How does a binder grip a small hydrophobic patch set among charged side chains and loop backbone? That is the problem posed by this site on a bacterial short-chain alcohol dehydrogenase like protein, where covering the nonpolar surface also means accommodating polar neighbours that water already serves well. The binder is a nanobody. Every verdict on binding here comes from evaluating computed structures, so neither the structures nor the outcomes are measured.

Target sequence: MDLSNVFSLDSKIALITGASKGIGYSIAEVFAAAGAKVVISSRKQDDLDQLAKILRNKGYEVTGIACNVGKLEDLQNLVEKTVEKYGTIDILVNNAAANPVFGPVHETSSDAFDKIMNVNLKAPFELMKLCLPYLRNSSNASVINISSVGGLSPEVGLGIYSVSKAALISMSKVFAKEWGDYKIRVNVICPGLIKTKFSEALWSNEKIMNSMMKMLPIKRVGEPEEIGIMALFLASNSASYTTGAVLTADGGFTI

Starting nanobody: QVQLVESGGGLVQTGGSLRLSCAASGRTGTIYGMGWFRQAPGKEREFVSSIYLIGGLTFYANSVKGRFTISRDNAKNTVYLQMNSLKAEDTAVYYCAAADLMEDSSVLGDDVDYWGQGTQVTVSS

Co-folded model of the target and the binder:
């Protein structure tokens, strides 16, 4: 068996939301390095254009298309523009998410509740539906939904964000069951604490990090590339028998 | 869609105090965090302090910790920065910032969704 190509995404078209930084950017770079043509999406076109230029300078095929995933019209445009550029969609990564809000759950406003659920749950639902005609024409279609360890075991203070990520896990299993006949795999990654600009206040603070290390079997924060490699497996033909799976990458935090 | 209006800046002597206010108006229902950044002449804009509007968790740059206090009045959609023991190095234009529950936003860095116009704080010796 030649293992040099088992994670190849050659000729595959990948659409990744929330891809301008952090986990999403790392997934985009890993997929592009594996041979995929990658559409990166986030809210700000100028940011995407700069990142696409950086990635193209490394020899990768990357296109940026701005999208507010909270707006159905933007999701429709994102899919239309992706297909116009590349002809199809083989891999969908739902990584865009509303920021977590730390505080008592009962202080979450109705508007914040609606926004969190709209971005973290409904947007993946709508985007999967919009991609269906293209995914079912793919020889090995893959949907990867980025949830959180908070969707498995809620953390005090994250409230409706945790609820939305639990709902995303359940919805992913529903789609995995129903889309098996279409040969579309649907899987979930649940990251723990990952070293990003968003979490800098946490991982750069010695007192917070010392407290967290008491809870982590692997006593460090994770790197975005460690999530990107797990996503690569799920996107590749090596995961051909993997659907409805919930993969945790959290240093052992949730055990 | 969200407008931020700062007030309370001015001239003060070293060791003095000022209180800045920032009122948010417009579609504020999904603003989850507000805070303050500052920019001295010839320098990059830097983080000063922020507060989550739910739960009230606060953050401070090391240079202001112990001297500045951020607080909120959610009924008025307003945050305050109480600045005590002011030093000449605190002289800057202070900007109010707000983050929506959208992806890629933060009150701790350059991902802020909304900025105010700024208010000048000058600390003279």
């Amino acid at each position: 068996m030649d293992l040099s190509n088992v994670f190849s995404l050659d000729s595959k078209i990948a659409l990744i939301t929330g891809a301008s930084k952090g986990i999403g950017y790392s997934i985009a770079e890993v997929f592009a390095a594996a041979g995929a043509k990658v559409v990166i999406s986030s809210r700000k076109q100028d940011d995407l254009d700069q990142l696409a230029k950086i990635l193209r300078n490394k020899g990768y095929e990357v296109t940026g298309i701005a999208c507010n995933v909270g707006k159905l019209e933007d999701l429709q445009n994102l899919v239309e523009k992706t297909v116009e550029k590349y002809g199809t969609i083989d891999i969908l990564v739902n990584n865009a998410a509303a920021n977590p809000v730390f505080g008592p759950v009962h202080e979450t406003s109705s508007d914040a509740f609606d926004k969190i659920m709209n971005v973290n749950l409904k947007a993946p639902f709508e985007l999967m539906k919009l991609c269906l005609p293209y995914l079912r024409n793919s020889s090995n279609a893959s949907v990867i939904n980025i949830s959180s360890v908070g969707g498995l075991s809620p953390e005090v203070g994250l409230g409706i964000y945790s609820v939305s990520k639990a709902a995303l896990i359940s919805m992913s299993k529903v789609f995995a069951k129903e889309w098996g006949d279409y040969k579309i795999r649907v899987n979930v990654i649940c990251p723990g604490l990952i070293k990003t600009k968003f979490s800098e206040a946490l991982w750069s603070n010695e007192k917070i990090m010392n407290s967290m290390m008491k809870m982590l079997p692997i006593k460090r924060v994770g790197e975005p590339e460690e999530i990107g490699i797990m996503a690569l497996f799920l996107a590749s033909n090596s995961a051909s028998y993997t659907t409805g799976a919930v993969l945790t990458a959290d240093g052992g935090f949730t055990i | 869609q969200v407008q931020l209006v700062e007030s309370g800046g001015g001239l003060v002597q070293t060791g003095g105090s000022l209180r800045l206010s920032c009122a948010a108006s417009g579609r504020t229902g999904t603003i989850y965090g507000m805070g303050w950044f500052r920019q001295a002449p010839g320098k990059e804009r830097e983080f000063v302090s922020s507060i989550y509007l739910i739960g009230g968790l606060t953050f401070y740059a090391n240079s202001v910790k112990g001297r500045f206090t951020i607080s909120r009045d959610n009924a008025k959609n307003t945050v305050y920065l109480q600045m005590n023991s002011l030093k000449a190095e605190d002289t800057a234009v202070y900007y109010c910032a707000a983050a929506d529950l959208m992806e890629d936003s933060s009150v701790l860095g350059d991902d802020v969704d909304y900025w105010g116009q700024g208010t000048q704080v000058t600390v003279s010796s």

Numbering runs sequentially along each chain and follows no antibody scheme. Each variant is compared with the parent sequence, meaning the best design up to that point.

## Position 113

The first variant changes D to Y at position 113, in CDR3, and is predicted to bind more weakly. D113 forms a salt bridge with target R43, which a neutral tyrosine cannot reproduce. That loss is the likely cause, although the variant's placement is too uncertain to show what the ring does. The parent sequence stays.

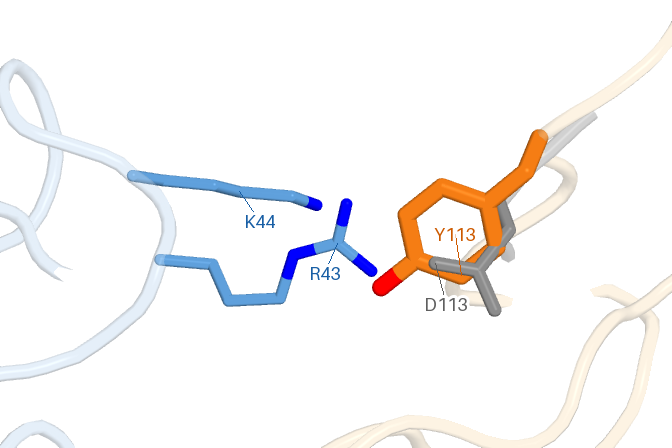
D to Y at position 113 beside target R43 and K44, with the old side chain gray, the new one orange and target residues blue. These views use one predicted model apiece and draw its polar contacts as dashes; some don't hold up in repeat predictions, and the text doesn't count them.

## Positions 30, 32 and 100

Three replacements come together: T to Y at position 30, Y to E at position 32 and D to L at position 100. Predicted binding is weaker, and none is kept. In the parent, T30 rests against target D111 and K115, Y32 touches target V101 and hydrogen bonds to N99, and D100 pairs with target K115. The variant has no reliable placement, so crowding, the missing ring and the missing charge all remain possible causes.

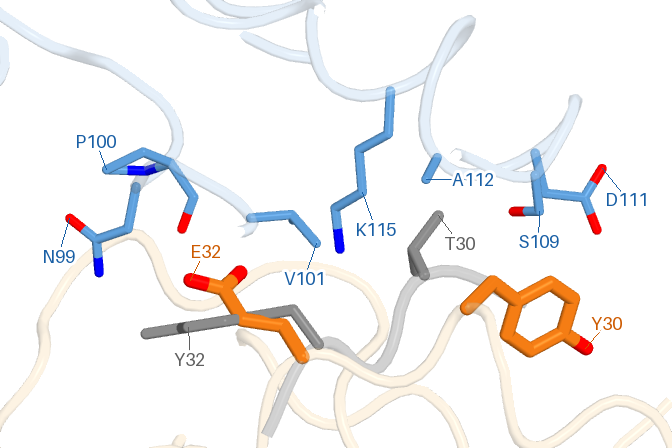
Y to E at position 32 and T to Y at position 30, near target N99, V101, D111 and K115.

## Positions 54, 102 and 108

With I to R at position 54, M to Q at position 102 and L to R at position 108, the nanobody is predicted to bind more tightly. In CDR2, I54 simply lies against target V101, G103 and E107. Arginine still packs there, while adding hydrogen bonds to T108 and the backbone of V101 and G103. Its long stem and donor-rich tip seem well suited to a loop with accessible carbonyls.

In CDR3, Q102 retains methionine's contact with target R43 but loses a backbone hydrogen bond to N99. R108 forms a salt bridge with target E200, where leucine had no lasting contact, and binder D111 gains one with target K44. Credit cannot be divided among the three replacements, and all enter the parent sequence.

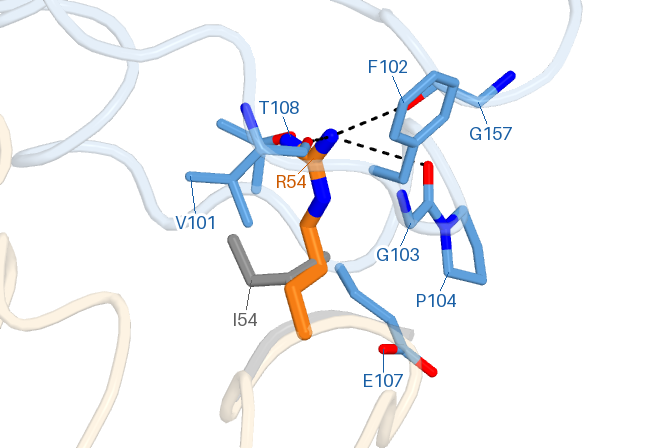
I to R at position 54, with target V101, G103, P104, E107 and T108.

## Positions 101 and 111

Next come L to Y at position 101 and D to G at position 111. Predicted binding is stronger, and both are carried forward. L101 contacts target A98, A112 and I116 and makes a backbone hydrogen bond to K115. Tyrosine loses that bond but extends the packing to target V101 and K115, plausibly covering the hydrophobic patch better.

Binder D111 pairs with target K21 and K44 but also sits near the like charge of D47. Glycine gives up both attraction and repulsion, only grazing target R43 and K44. Meanwhile, binder Q102 gains a hydrogen bond to target N68. Either replacement could account for the gain.

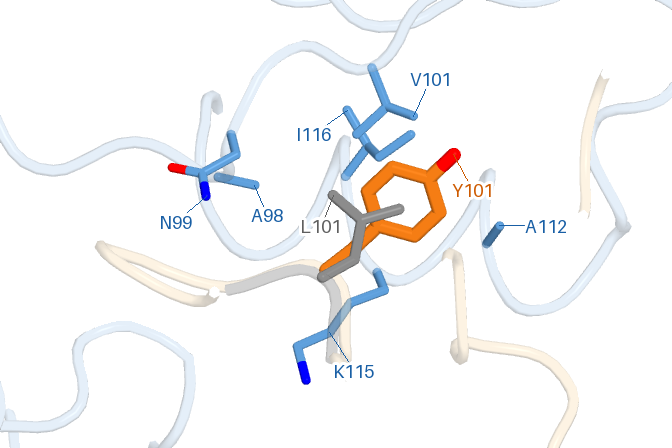
L to Y at position 101, among target A98, V101, A112, K115 and I116.

## Position 31

A single replacement in CDR1, I to T at position 31, gives stronger predicted binding and joins the parent sequence. Neither residue makes a persistent contact with the target. Elsewhere, target K115 actually loses its salt bridge with binder D100 and its packing with Y101, so the contacts do not explain this improvement.

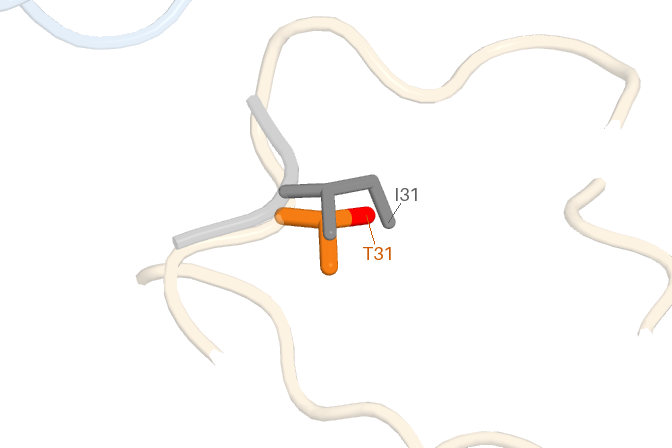
I to T at position 31, with no target residue close enough to be drawn.

## Positions 52, 103 and 113

This variant combines Y to E at position 52, E to D at position 103 and D to G at position 113. It is predicted to bind much more weakly and is dropped. Y52 normally lies against target V101, E103 against target S42 and A96, and D113 pairs with R43. No dependable complex emerges, but placing a charge by valine, shortening a packed side chain and deleting a salt bridge could each be costly.

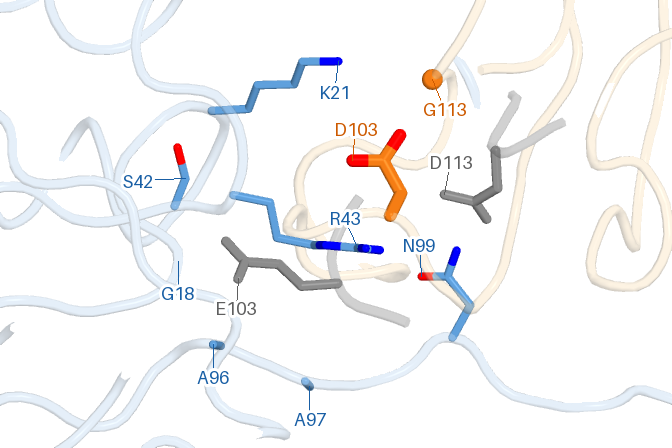
E to D at position 103 and D to G at position 113, near target S42, R43 and A96.

## Positions 55 and 101

After G to R at position 55 and Y to R at position 101, predicted binding is far weaker, so the parent stands. The backbone of G55 hydrogen bonds to target E107, and Y101 covers target V101, A112 and I116. Neither arginine can be located with confidence. One may crowd a close backbone approach, while the other may bring charge onto nonpolar surface.

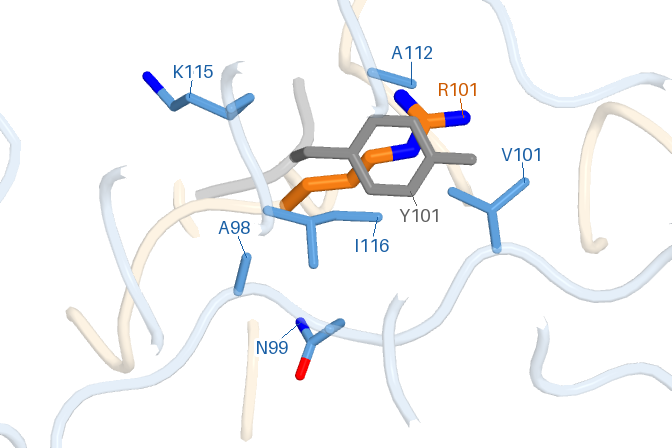
Y to R at position 101, with target V101, A112, K115 and I116.

## Positions 29, 54 and 102

Here the replacements are G to Y at position 29, R to P at position 54 and Q to Y at position 102. The variant is predicted to bind far more weakly and is set aside. All three parent residues make hydrogen bonds: G29 through its backbone to target S109, R54 to the target backbone at V101, G103 and P104, and Q102 to target N68. The new arrangement is unresolved. Proline cannot supply arginine's donors, though either tyrosine may also contribute.

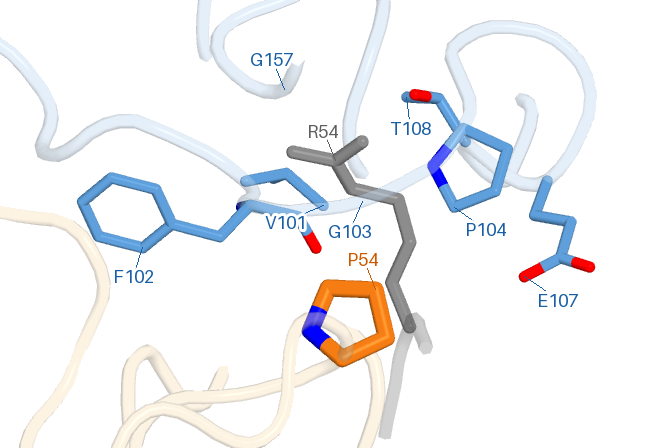
R to P at position 54, beside target V101, G103, P104 and E107.

## Positions 30 and 55

Changing T to S at position 30 and G to I at position 55 makes predicted binding much weaker, and neither is retained. Serine lacks a methyl group that may help T30 pack against target D111 and K115. Branched isoleucine could disturb the backbone bond from G55 to target E107. Without a trustworthy bound model, both remain conjectures.

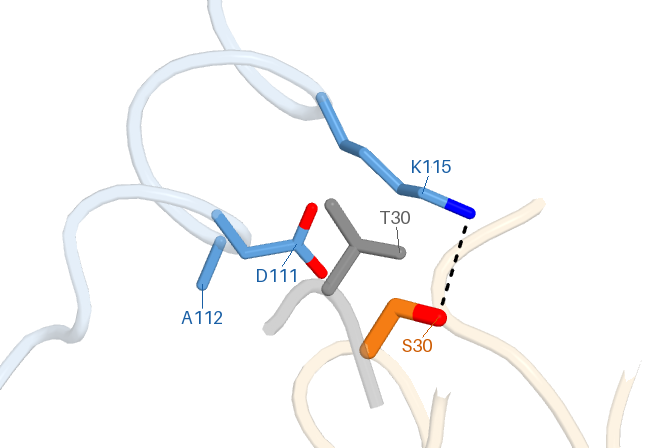
T to S at position 30, next to target D111, A112 and K115.

## Positions 32, 54 and 103

The variant with Y to L at position 32, R to Q at position 54 and E to N at position 103 is predicted to bind much more weakly and is discarded. Its own contacts are uncertain, but each side chain is shorter than before. That could cost Y32's packing with target V101, R54's hydrogen bonds to the target loop, or E103's fit against target S42 and A96.

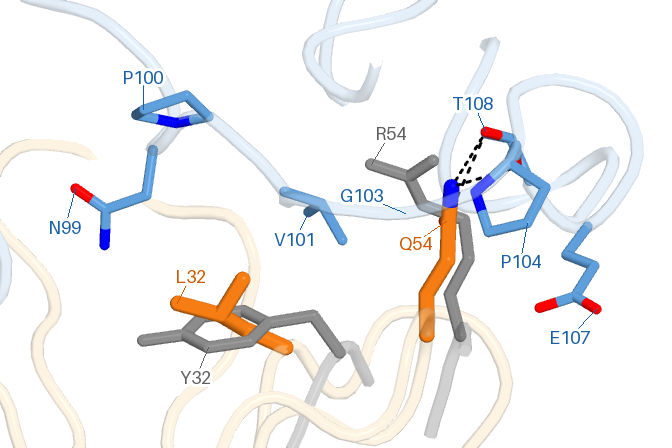
R to Q at position 54 and Y to L at position 32, with target V101, G103, P104 and E107.

## Positions 32 and 105

Y to L at position 32 appears again, now with S to Y at position 105. Predicted binding is far weaker, leaving the parent unchanged. S105 holds its backbone within hydrogen bonding distance of target N99, where a ring might not fit. Leucine may also replace Y32 poorly against target V101. The variant has no well-defined binding mode to distinguish these possibilities.

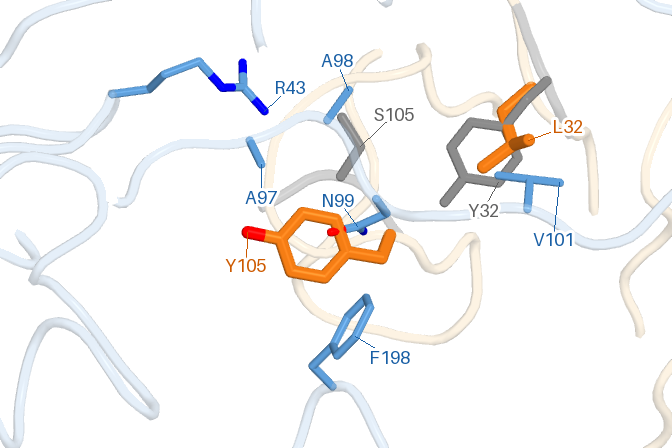
S to Y at position 105 and Y to L at position 32, laid onto the parent's pose near target N99, V101 and F198.

## Positions 101, 105 and 111

Within CDR3, this variant makes Y to W at position 101, S to L at position 105 and G to N at position 111. It is predicted to bind far more weakly and is not adopted. Bulk increases at Y101's hydrophobic patch, at S105's approach to target N99, and where G111 brushes target K44. Crowding is a reasonable guess, although the modelled complex is too doubtful to confirm it.

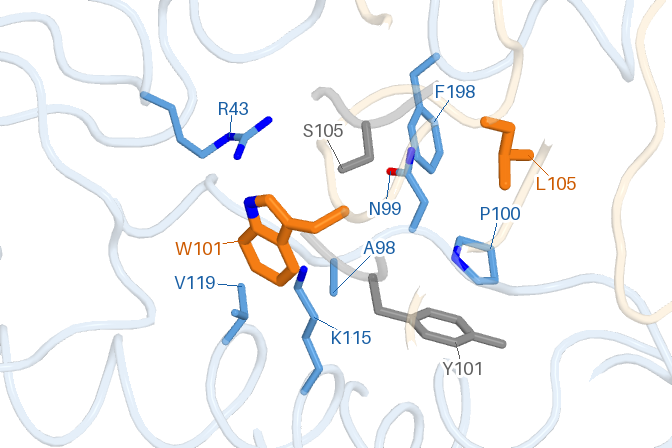
Y to W at position 101 and S to L at position 105, with target A98, N99, K115 and F198.

## Positions 54, 110 and 111

With R to N at position 54, D to S at position 110 and G to K at position 111, predicted binding is much weaker. The parent is kept, and the new contacts cannot be assigned. Asparagine probably cannot span the target backbone groups that R54 reaches. D110 makes a backbone hydrogen bond to target K44, so removing its charge and adding a neighbouring lysine may also create repulsion.

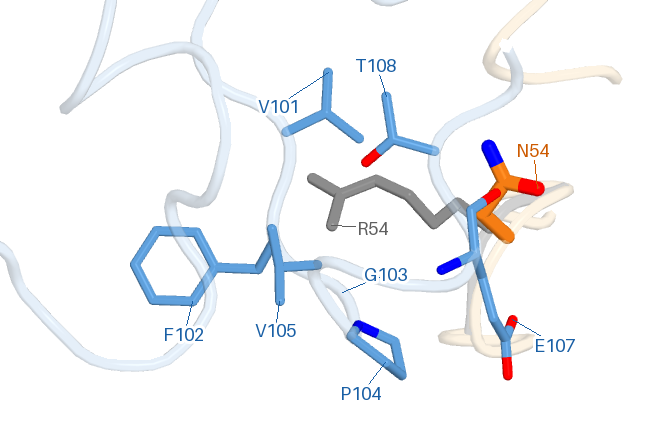
R to N at position 54, laid onto the parent's pose beside target V101, G103, P104 and E107.

## Positions 55, 101 and 113

The replacements are G to D at position 55, Y to F at position 101 and D to N at position 113. This nanobody is predicted to bind far more weakly, lacks a settled orientation and is dropped. Aspartate would put an acid where G55 meets target E107, and asparagine cannot maintain the salt bridge to target R43. Phenylalanine keeps a ring for the hydrophobic patch, but in this company the value of Y101's hydroxyl cannot be judged.

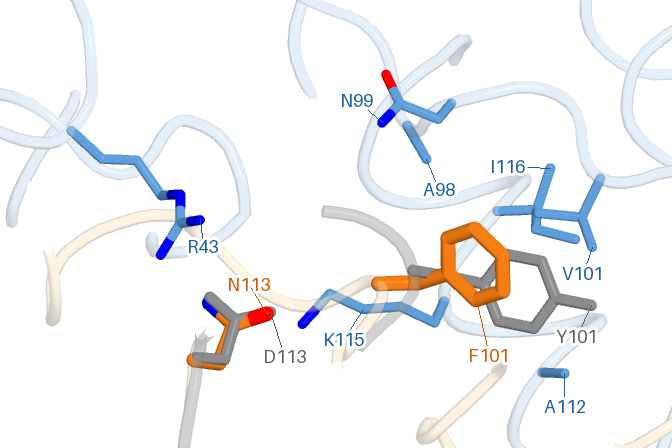
Y to F at position 101 and D to N at position 113, laid onto the parent's pose with target R43, V101, A112 and I116.

## Positions 30 and 55 revisited

Pairing T to H at position 30 with G to A at position 55 gives much weaker predicted binding, and the parent remains. Histidine may fit poorly where T30 meets target D111 and K115. Alternatively, even a methyl group may upset the glycine's approach to target E107. The uncertain structure leaves the question open.

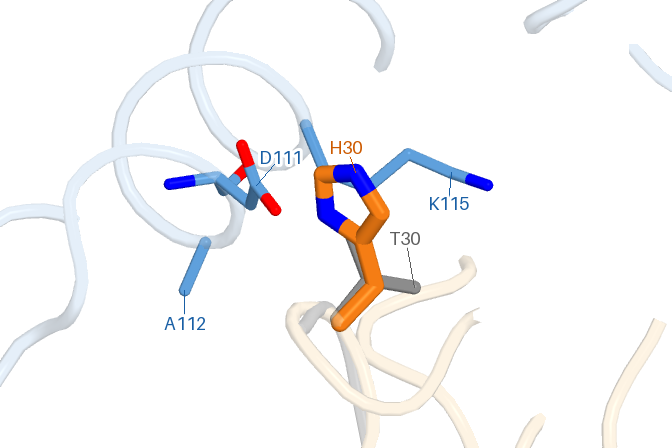
T to H at position 30, laid onto the parent's pose by target D111, A112 and K115.

## Position 105

On its own, S to R at position 105 is predicted to make binding far weaker, and it is not kept. The parent's contact with target N99 uses the backbone, yet the side chain evidently matters. No convincing placement is found for arginine. Excess bulk would fit this result and the tyrosine and leucine variants, and nearby target K21, R43 and K44 could add repulsion here.

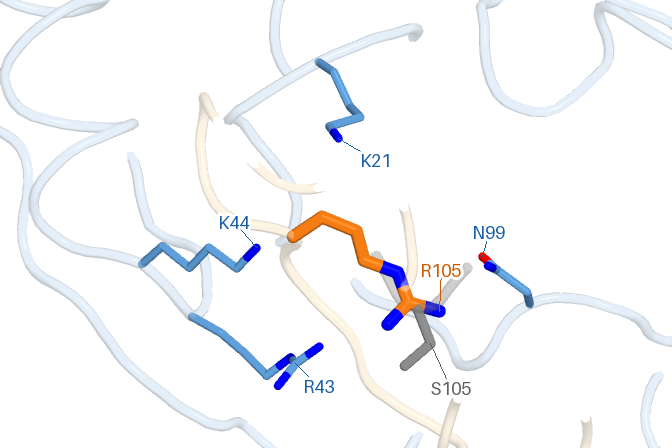
S to R at position 105, laid onto the parent's pose near target K21, R43, K44 and N99.

## The resulting design

The best design is the parent sequence established by the position 31 variant: QVQLVESGGGLVQTGGSLRLSCAASGRTGTTYGMGWFRQAPGKEREFVSSIYLRGGLTFYANSVKGRFTISRDNAKNTVYLQMNSLKAEDTAVYYCAAADYQEDSSVRGDGVDYWGQGTQVTVSS

It carries T31, R54, Y101, Q102, R108 and G111 and is predicted to bind far more tightly than the start, with moderate confidence in the modelled interface.

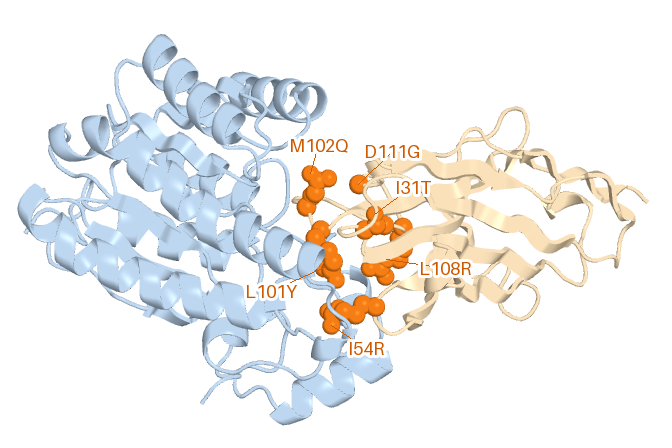
The whole final complex, with the target pale blue, the binder pale orange and side chains that differ from the start as orange spheres.

The predictions favor aromatic cover for the hydrophobic patch, with binder Y101 over target V101, A112 and I116, and Y32 and Y52 also meeting V101. Beside it, they favor a long hydrogen bond donor, R54, for the target's loop backbone. Around target R43, they favor an acid at binder position 113, with Q102 and E103 providing packing and hydrogen bonds. T31 is preferred to isoleucine for reasons the contacts do not reveal, while R108's salt bridge does not persist in the final model.

Where the binder approaches closely, the predictions favor keeping the small residues G29, T30, G55 and S105. They argue against bulk at those positions, charge on the hydrophobic patch, shortening R54 and neutralizing D113. Of these cautions, only those at positions 105 and 113 have support from single replacements, and the rest are inferred from combinations.